Reshaping a nanobody against peptide-methionine (R)-S-oxide reductase

We began with a nanobody that sat against peptide-methionine (R)-S-oxide reductase mainly through its CDR3 loop, with some support from CDR1 and the framework. All the structures here were predicted, and every verdict on binding came from a computer's assessment of the interface, with nothing measured.

The target sequence: MTSKLPNEEWKKRLPPDVFQITREKGTEKPFTGKYDKHFENGQYRCVCCDALLFNSEDKFDSGCGWPAFSRVGESDTNVDLHPDTSLGMNRVEVTCKSCAAHLGHVFEDGPSPTNLRYCINSAALNFQPKNSSA

The starting nanobody: EVQLQASGGGLVQAGGSLRLSCAASGSPFEIKTMAWYRQSPGKERELVAKSTKGGTKYADSVKGRFTISNDAAKNTVDLQMNSLKPEDTAVYYCNAFVVLEVGGDYIPFTVWGQGTQVTVSS

Here is the predicted structure of the unmutated complex.
């Protein structure tokens, strides 16, 4: 319904590990997420607000321990990018535009033609199969 | 904290060979991938070769001519470039994807080395 909820409401609605990642900017342990090696056809949606974020067509096997996408889904406006200079590193944080959930970071070491790798926590995503009647 | 040093570029005639080397240094961390990219003037940077624990991957344009190899004892990744062509002329960059563990959290990030020029004359 509304995606602009206070964190105390998200804490009630989300499992603790999902809350820590999406609302407290955590990062899941590499190679443990259920979508790391997941390549079925479908859509990856925000776990918090169900906005479309990524399509399976753009997912690739990075070997890096997290789900990786070469571009944002069919709408380039579903994420926000934020400079992140924490820990003395220059990274770019990726958040859900609709509800500000932390998703992960984007790097410039991805495949052609975009050269981008959206490195995204599985815990921030729900997968919807292409042929699902849900 | 993690630094990459690339070396081995230069001028070579078509049909010749070069070996690029990339050395990683820094404090305890886990390197997940090491890779070579290249960029020609007016073009976007492209992956040339990547080495992960799952194996190696090459751009179609270099398969059979280039070989990526790792030396875990020296923390280096090398790119052996054989049968060089003028279209291989570019600035070559090494890259690593690294994960730090700090206070029970995981911090993924990338490191880029400085470019090394490879020029292949016809």
């Amino acid at each position: 319904m509304t995606s602009k909820l206070p964190n105390e409401e998200w804490k009630k609605r989300l499992p603790p590990d999902v809350f820590q990642i999406t609302r407290e900017k955590g990062t899941e342990k590499p190679f443990t997420g259920k979508y790391d090696k997941h390549f079925e056809n479908g859509q990856y949606r925000c776990v918090c607000c169900d906005a479309l974020l990524f399509n399976s067509e753009d997912k690739f096997d990075s070997g890096c321990g997290w789900p990786a996408f070469s571009r944002v889904g069919e709408s380039d406006t579903n994420v926000d990018l934020h400079p992140d200079t924490s820990l003395g590193m220059n990274r770019v944080e990726v958040t859900c535009k609709s509800c500000a959930a932390h998703l992960g970071h984007v790097f410039e070491d991805g495949p052609s033609p975009t050269n981008l790798r959206y490195c995204i926590n599985s815990a921030a995503l729900n997968f919807q199969p292409k042929n699902s009647s849900a | 904290e993690v630094q990459l040093q690339a070396s081995g570029g230069g001028l070579v005639q078509a049909g010749g060979s070069l070996r690029l080397s990339c050395a990683a240094s820094g404090s305890p961390f886990e390197i997940k991938t090491m890779a070579w990219y290249r960029q020609s003037p007016g073009k976007e940077r492209e992956l040339v070769a990547k080495s992960t624990k799952g194996g190696t991957k090459y751009a179609d344009s270099v398969k059979g001519r280039f070989t990526i190899s790792n030396d875990a004892a020296k923390n280096t990744v090398d790119l052996q470039m054989n049968s060089l062509k003028p279209e291989d002329t570019a600035v070559y960059y090494c890259n690593a994807f690294v994960v730090l563990e700090v206070g029970g959290d995981y911090i993924p990030f990338t490191v880029w080395g400085q470019g090394t020029q490879v020029t292949v004359s016809s």

Residues are numbered sequentially along each chain, without an antibody numbering scheme. In CDR3, F97 lay against the target's C64, W66, F107 and R117. D105 and Y106 hydrogen-bonded to the target's T27, I107 and F109 shared its M89, and P108 rested on its W66. From CDR1, K32 reached the target's F31, while framework residues Y37 and R45 met its D109 and E108. Each mutant was compared with the best design up to that point, which I'll call the parent sequence.

The first mutant combined Y106→V and I107→P in CDR3, and it was predicted to be strongly deleterious. Y106 had lain along the target's T27, K29 and P30, and I107 against its L87 and M89. Valine has much less surface than tyrosine, and proline restricts the backbone, so either could have unsettled the loop. The nanobody could no longer be placed with confidence, and we kept the starting design.

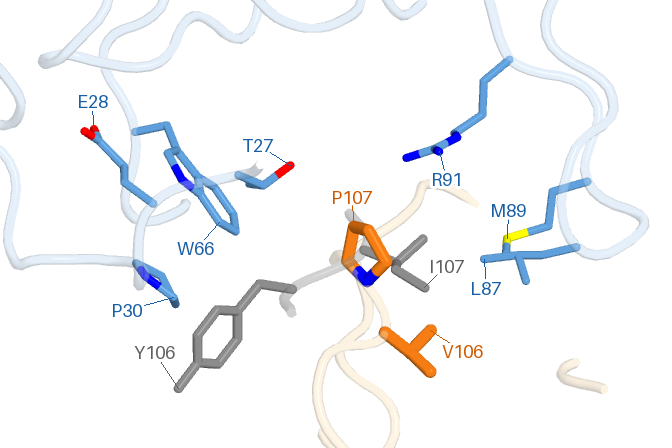
Y106→V and I107→P laid onto the parent's pose, with old side chains in gray, new ones in orange and target residues, including T27, P30, L87 and M89, in blue. In every panel, a dashed line is a polar contact in that particular model; the text goes by what most predictions agree on, which may be fewer bonds.

Next came F97→Q, also in CDR3, and the modelled interface improved. Glutamine gave up phenylalanine's contacts with the target's W66 and F107, stayed against C64 and R117, and hydrogen-bonded to D109. A neutral, polar amide plausibly suited a spot bordered by both an acid and a base. The binder's T110 also gained a hydrogen bond to the target's D109, and Y106 reached its W66, although D105 lost its bond. This became the parent sequence.

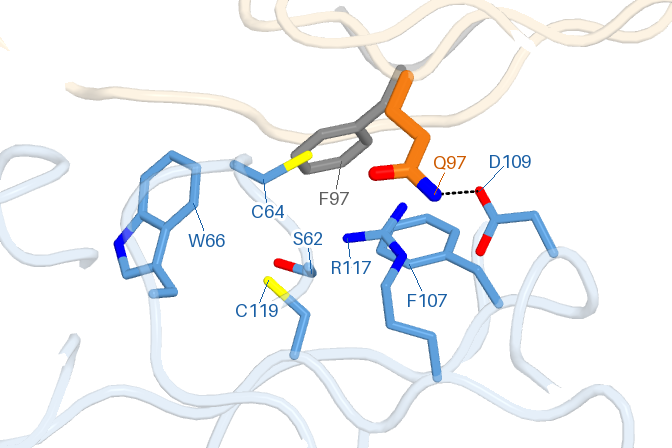
F97→Q among the target's C64, W66, F107, D109 and R117.

With N95→K and P108→D in CDR3, we had a far poorer predicted binder. N95 had only grazed the target's D109, whereas P108 had nestled against its W66 and C119, with a backbone hydrogen bond to R91. A charge in that largely nonpolar spot, along with the loss of proline's rigidity, may have been costly, though the lysine could have contributed. No reliable pose emerged, and both mutations were dropped.

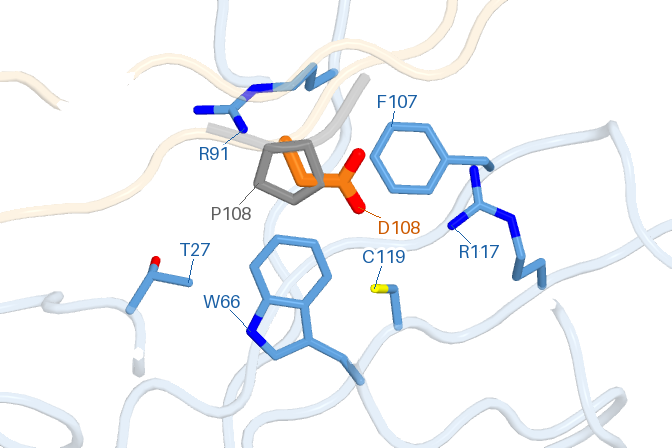
P108→D near the target's W66, R91 and C119.

The pairing of T33→V in CDR1 with F109→W in CDR3 was expected to help. Valine kept threonine's contact with the target's G63 and added C64, perhaps because a methyl suited that surface better than a hydroxyl. Tryptophan lay against the target's M89 and R91, as phenylalanine had. The binder's D105 regained its hydrogen bond, while Q97 lost its own. We carried both mutations forward, unable to divide the credit from this mutant alone.

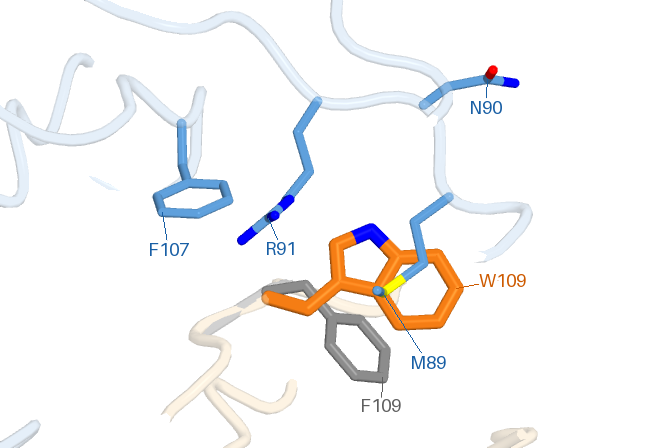
F109→W beside the target's M89, N90, R91 and F107.

When D105→S and Y106→K were made together in CDR3, the modelled interface deteriorated sharply. The aspartate had bonded to the backbone of the target's T27, and the tyrosine had spanned T27, K29, P30 and W66. Serine may have been too short, and lysine would have put a flexible, positive chain beside the target's own K29. The pose became uncertain, so the parent sequence stood.

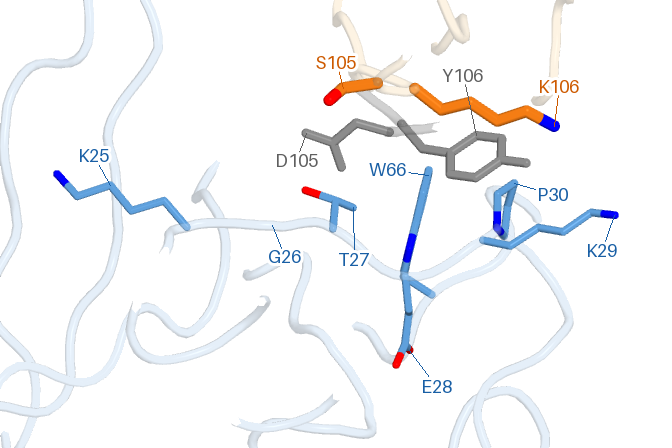
D105→S and Y106→K laid onto the parent's pose, near the target's K25 to P30 and W66.

A triple mutant in CDR3, N95→R, Y106→T and I107→D, was expected to hurt badly. It put a long cation where asparagine had brushed the target's D109, removed the ring beside its P30, and brought an acid to the hydrophobic L87 and M89. The last two seemed the likelier problems, but with no dependable model of the complex, that was only an inference. We kept none of them.

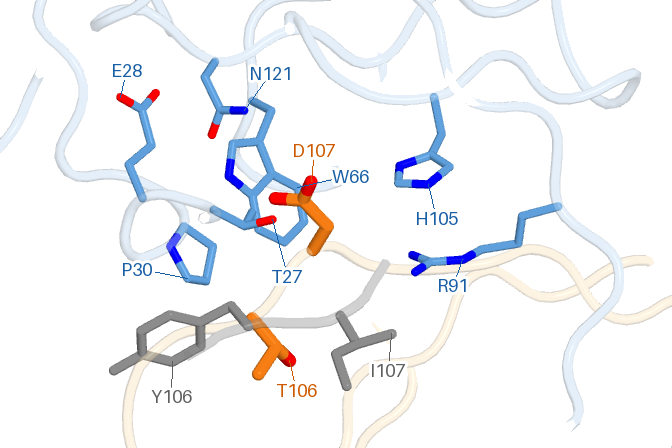
Y106→T and I107→D laid onto the parent's pose, with the target's T27, P30, W66 and R91.

K50→A in CDR2, together with D105→L and Y106→L in CDR3, gave what was expected to be a much weaker binder. K50 had hydrogen-bonded to the backbone of the target's S62, and D105 to that of its T27. Neither alanine nor leucine can make such bonds with its side chain, and leucine at 106 lacked tyrosine's flat face. Again no binding position could be trusted, and the parent sequence was unchanged.

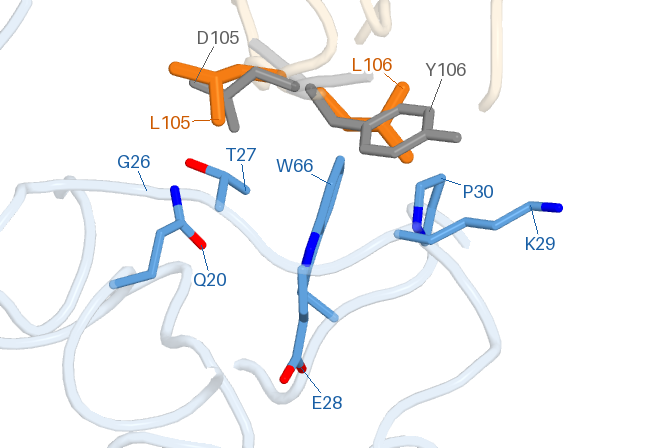
D105→L and Y106→L laid onto the parent's pose, by the target's G26 to P30 and W66.

In CDR2, K53→R with G54→D was predicted to be beneficial. Neither original residue had held a consistent contact with the target. Now arginine lay against the target's F31, where its flat guanidinium group could suit an aromatic ring, and aspartate formed a salt bridge with K37. The aspartate also came near the target's like-charged D61, but the added contacts apparently outweighed any repulsion. The pair joined the parent sequence.

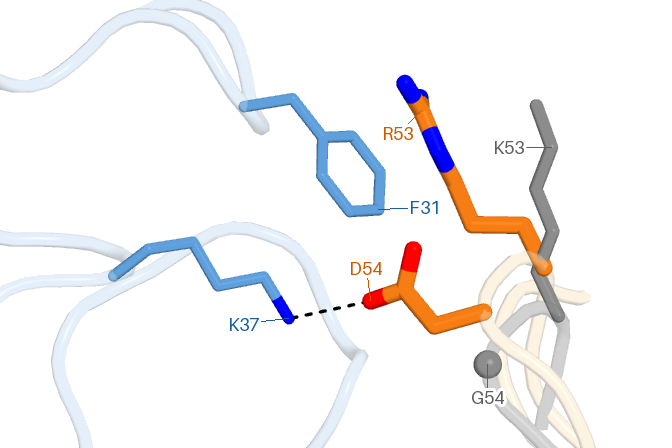
K53→R and G54→D with the target's F31 and K37.

On its own, V33→Y in CDR1 was predicted to be highly deleterious. Valine had fitted against the target's G63 and C64. Tyrosine kept G63 and gained a hydrogen bond to the backbone of S62, but let go of C64. Meanwhile, the binder's K32 lost the target's F31, and its T52 lost G63. The ring was probably too bulky, displacing neighbours in a way that the new bond could not repay. Valine stayed.

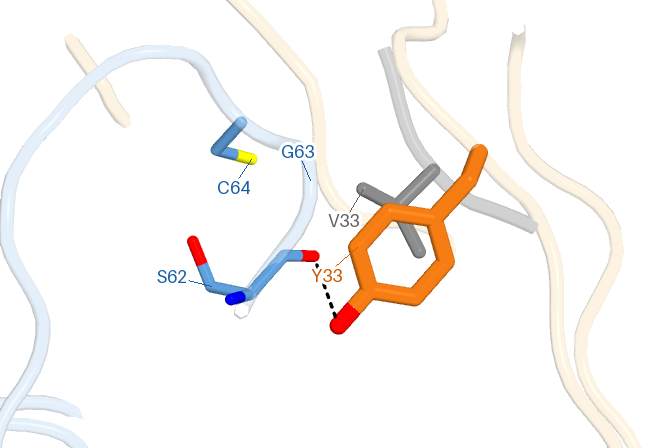
V33→Y next to the target's S62, G63 and C64.

The CDR3 reversion W109→F was predicted to be neutral. In this parent, tryptophan touched the target's M89, N90, R91 and F107, while phenylalanine touched only M89 and R91. The larger ring's extra reach therefore seemed to count for little, which suggested that V33 had mattered more in their earlier joint gain. The parent sequence retained tryptophan.

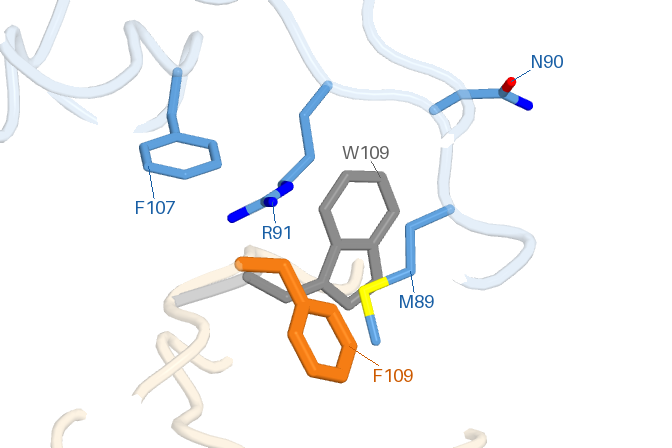
W109→F by the target's M89, N90, R91 and F107.

For R53→V in CDR2, with Y106→D and T110→D in CDR3, the modelled interface deteriorated severely. Arginine had covered the target's F31, tyrosine had run from its T27 to P30 and onto W66, and threonine had hydrogen-bonded to its D109. The two aspartates would have sat near the target's acidic E28 and D109, so repulsion may have compounded the lost packing. The prediction settled on no convincing pose, and the mutant was set aside.

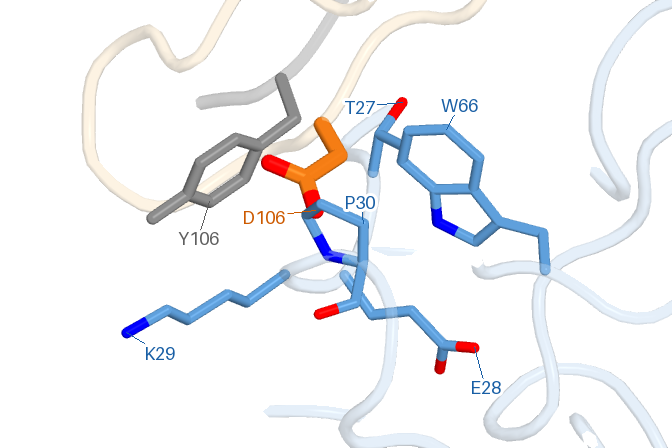
Y106→D laid onto the parent's pose, alongside the target's T27 to P30 and W66.

Combining K32→L in CDR1 with W109→F and T110→S in CDR3 produced a better predicted binder. Lysine had touched just the target's F31, while leucine also reached C64 and W66, a nonpolar patch well matched to its side chain. Serine preserved threonine's contact with the target's F107 and its hydrogen bond to D109. Phenylalanine again held M89 and R91. A few contacts elsewhere were lost, including that of the binder's V33 with the target's G63. Leucine was the most plausible source of the gain, though it was never tested alone, and all three mutations went forward.

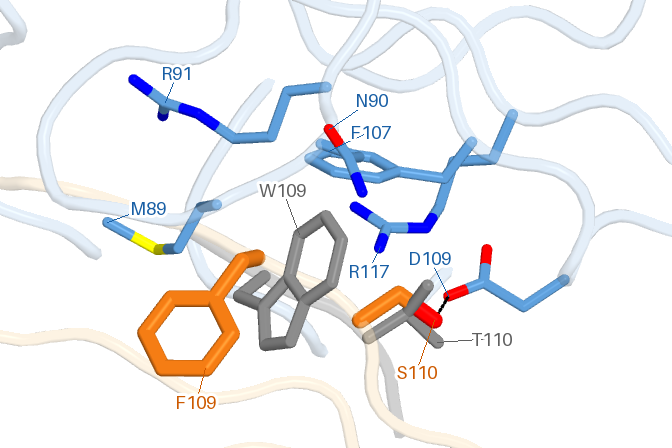
W109→F and T110→S with the target's M89, R91, F107 and D109.

R53→Y in CDR2, plus Y106→R and S110→L in CDR3, was expected to bind far more weakly. Tyrosine replaced the arginine on the target's F31, arginine replaced the ring beside its K29 and P30, and leucine removed the hydroxyl at its D109. The complex could not be modelled confidently, as had happened with every mutant lacking Y106. That pattern implicated the tyrosine's loss, although other mutations always accompanied it. We stayed with the parent sequence.

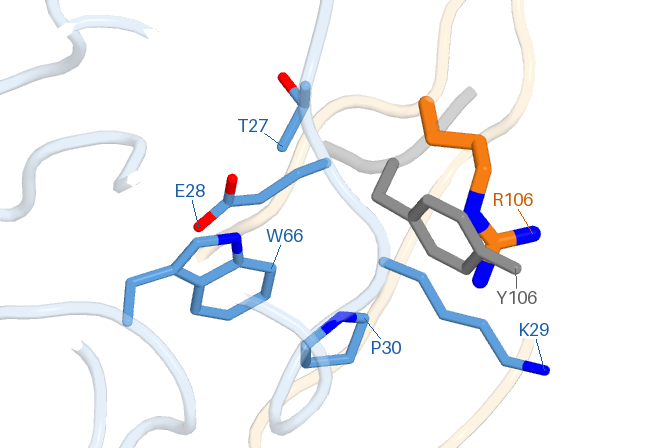
Y106→R near the target's T27 to P30 and W66.

K57→S in CDR2 and L100→Y in CDR3 left predicted binding essentially unchanged. Position 57 had no lasting contact with the target as either residue. Tyrosine at 100 reached the target's M89, which leucine had not, but the binder's I107 and F109 already covered that methionine, perhaps leaving little to gain. Neither mutation was adopted.

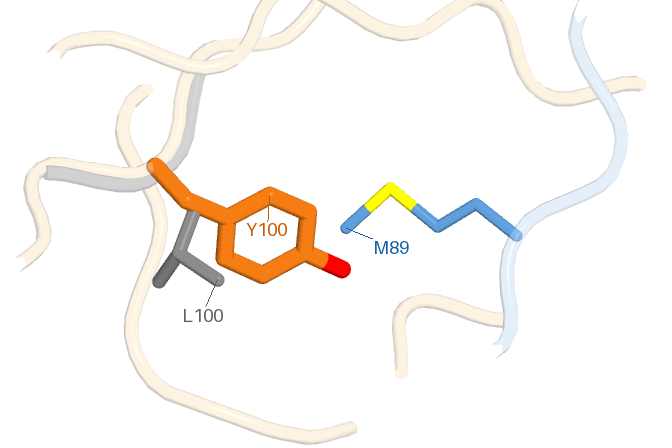
L100→Y beside the target's M89.

P28→G in CDR1 was expected neither to help nor to hurt. Neither proline nor glycine engaged the target consistently, and any added flexibility in the loop seemed to be tolerated. Proline remained.

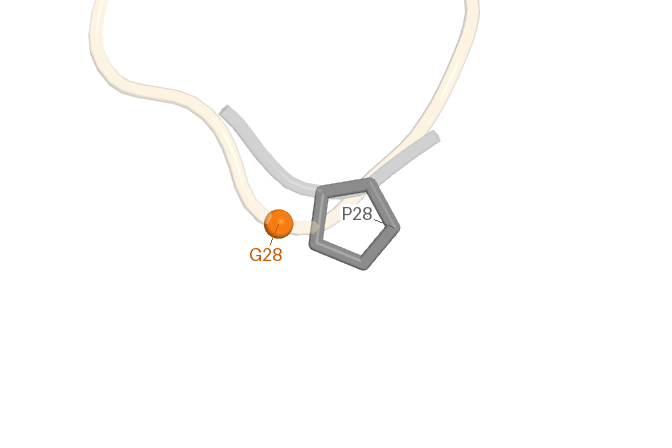
P28→G, with no target residue close enough to be drawn.

With T52→N and R53→Y in CDR2 and D105→E in CDR3, we obtained a poorer predicted binder. Asparagine traded threonine's packing on the target's G63 for a hydrogen bond to the backbone of S62. Tyrosine kept the target's F31, added G63 and hydrogen-bonded to K37. Glutamate, however, lost aspartate's bond to the backbone of the target's T27, possibly because it was too long. That loss may have outweighed the gains in CDR2, but the contacts did not settle the cause. The parent sequence was retained.

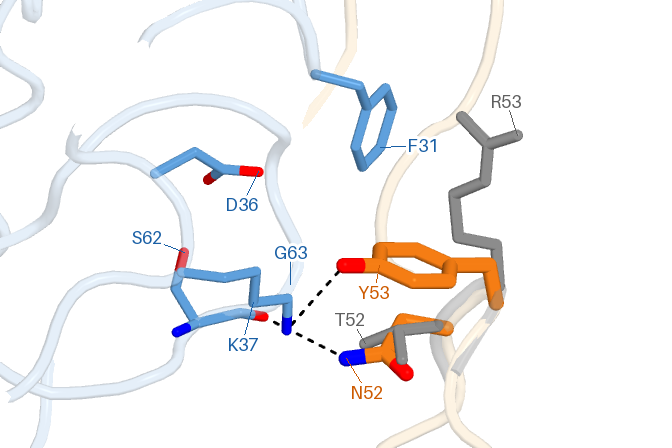
T52→N and R53→Y among the target's F31, K37, S62 and G63.

Q97→R and S110→D in CDR3 were together predicted to be deleterious. In this parent, glutamine hydrogen-bonded to the target's R117, and serine to its D109. Arginine made a salt bridge with D109 and new hydrogen bonds to the target's backbone, but brought positive charge close to R117. Aspartate lost serine's bond and put negative charge beside D109. The binder's L32 also slipped off the target's F31. Repulsion was a reasonable explanation, and we kept the neutral residues.

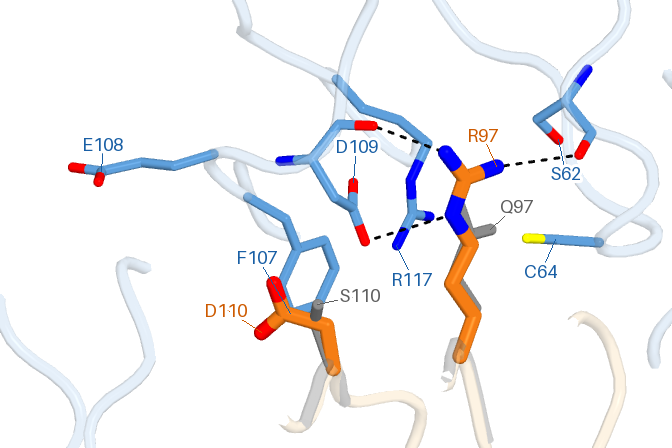
Q97→R and S110→D near the target's S62, C64, D109 and R117.

The best design overall thus carried K32→L, T33→V, K53→R, G54→D, F97→Q and T110→S, with position 109 back at phenylalanine. It was a far better predicted binder than the starting nanobody, and its interface was modelled with confidence.

The final sequence: EVQLQASGGGLVQAGGSLRLSCAASGSPFEILVMAWYRQSPGKERELVAKSTRDGTKYADSVKGRFTISNDAAKNTVDLQMNSLKPEDTAVYYCNAQVVLEVGGDYIPFSVWGQGTQVTVSS

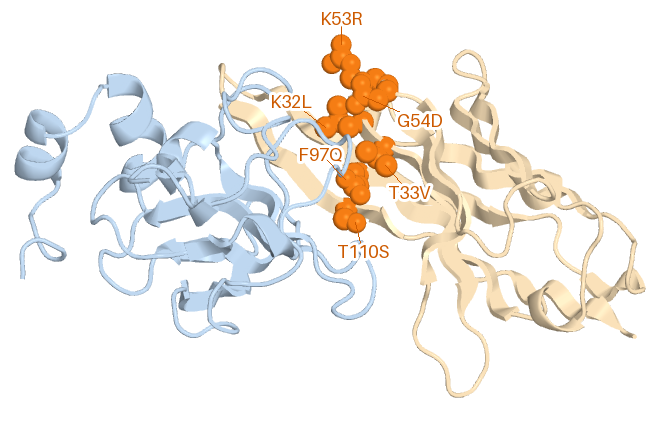
The final complex, with the target in pale blue, the binder in pale orange and side chains that differ from the start as orange spheres.

So what did the predictions favor against this target? They favored an intact CDR3 core, with D105 bonding to the target's T27, the ring of Y106 along its T27 to P30, hydrophobic I107 on its L87 and M89, and P108 against its W66. Either phenylalanine or tryptophan served at binder position 109. Near the target's D109 and R117, they favored neutral polar side chains, glutamine at binder position 97 and a small hydroxyl residue at 110. In CDR1, modest aliphatic residues, L32 and V33, suited the patch formed by the target's F31, C64 and W66. In CDR2, R53 on the target's F31 and D54 opposite its K37 were favored as a pair.

The predictions disfavored a bulky ring at binder position 33, charges at 97 and 110 together, and every combination that replaced Y106, I107 or P108, though those three were never changed singly. Extra contacts alone were no guarantee of a better modelled interface, particularly when they displaced existing ones or brought like charges together.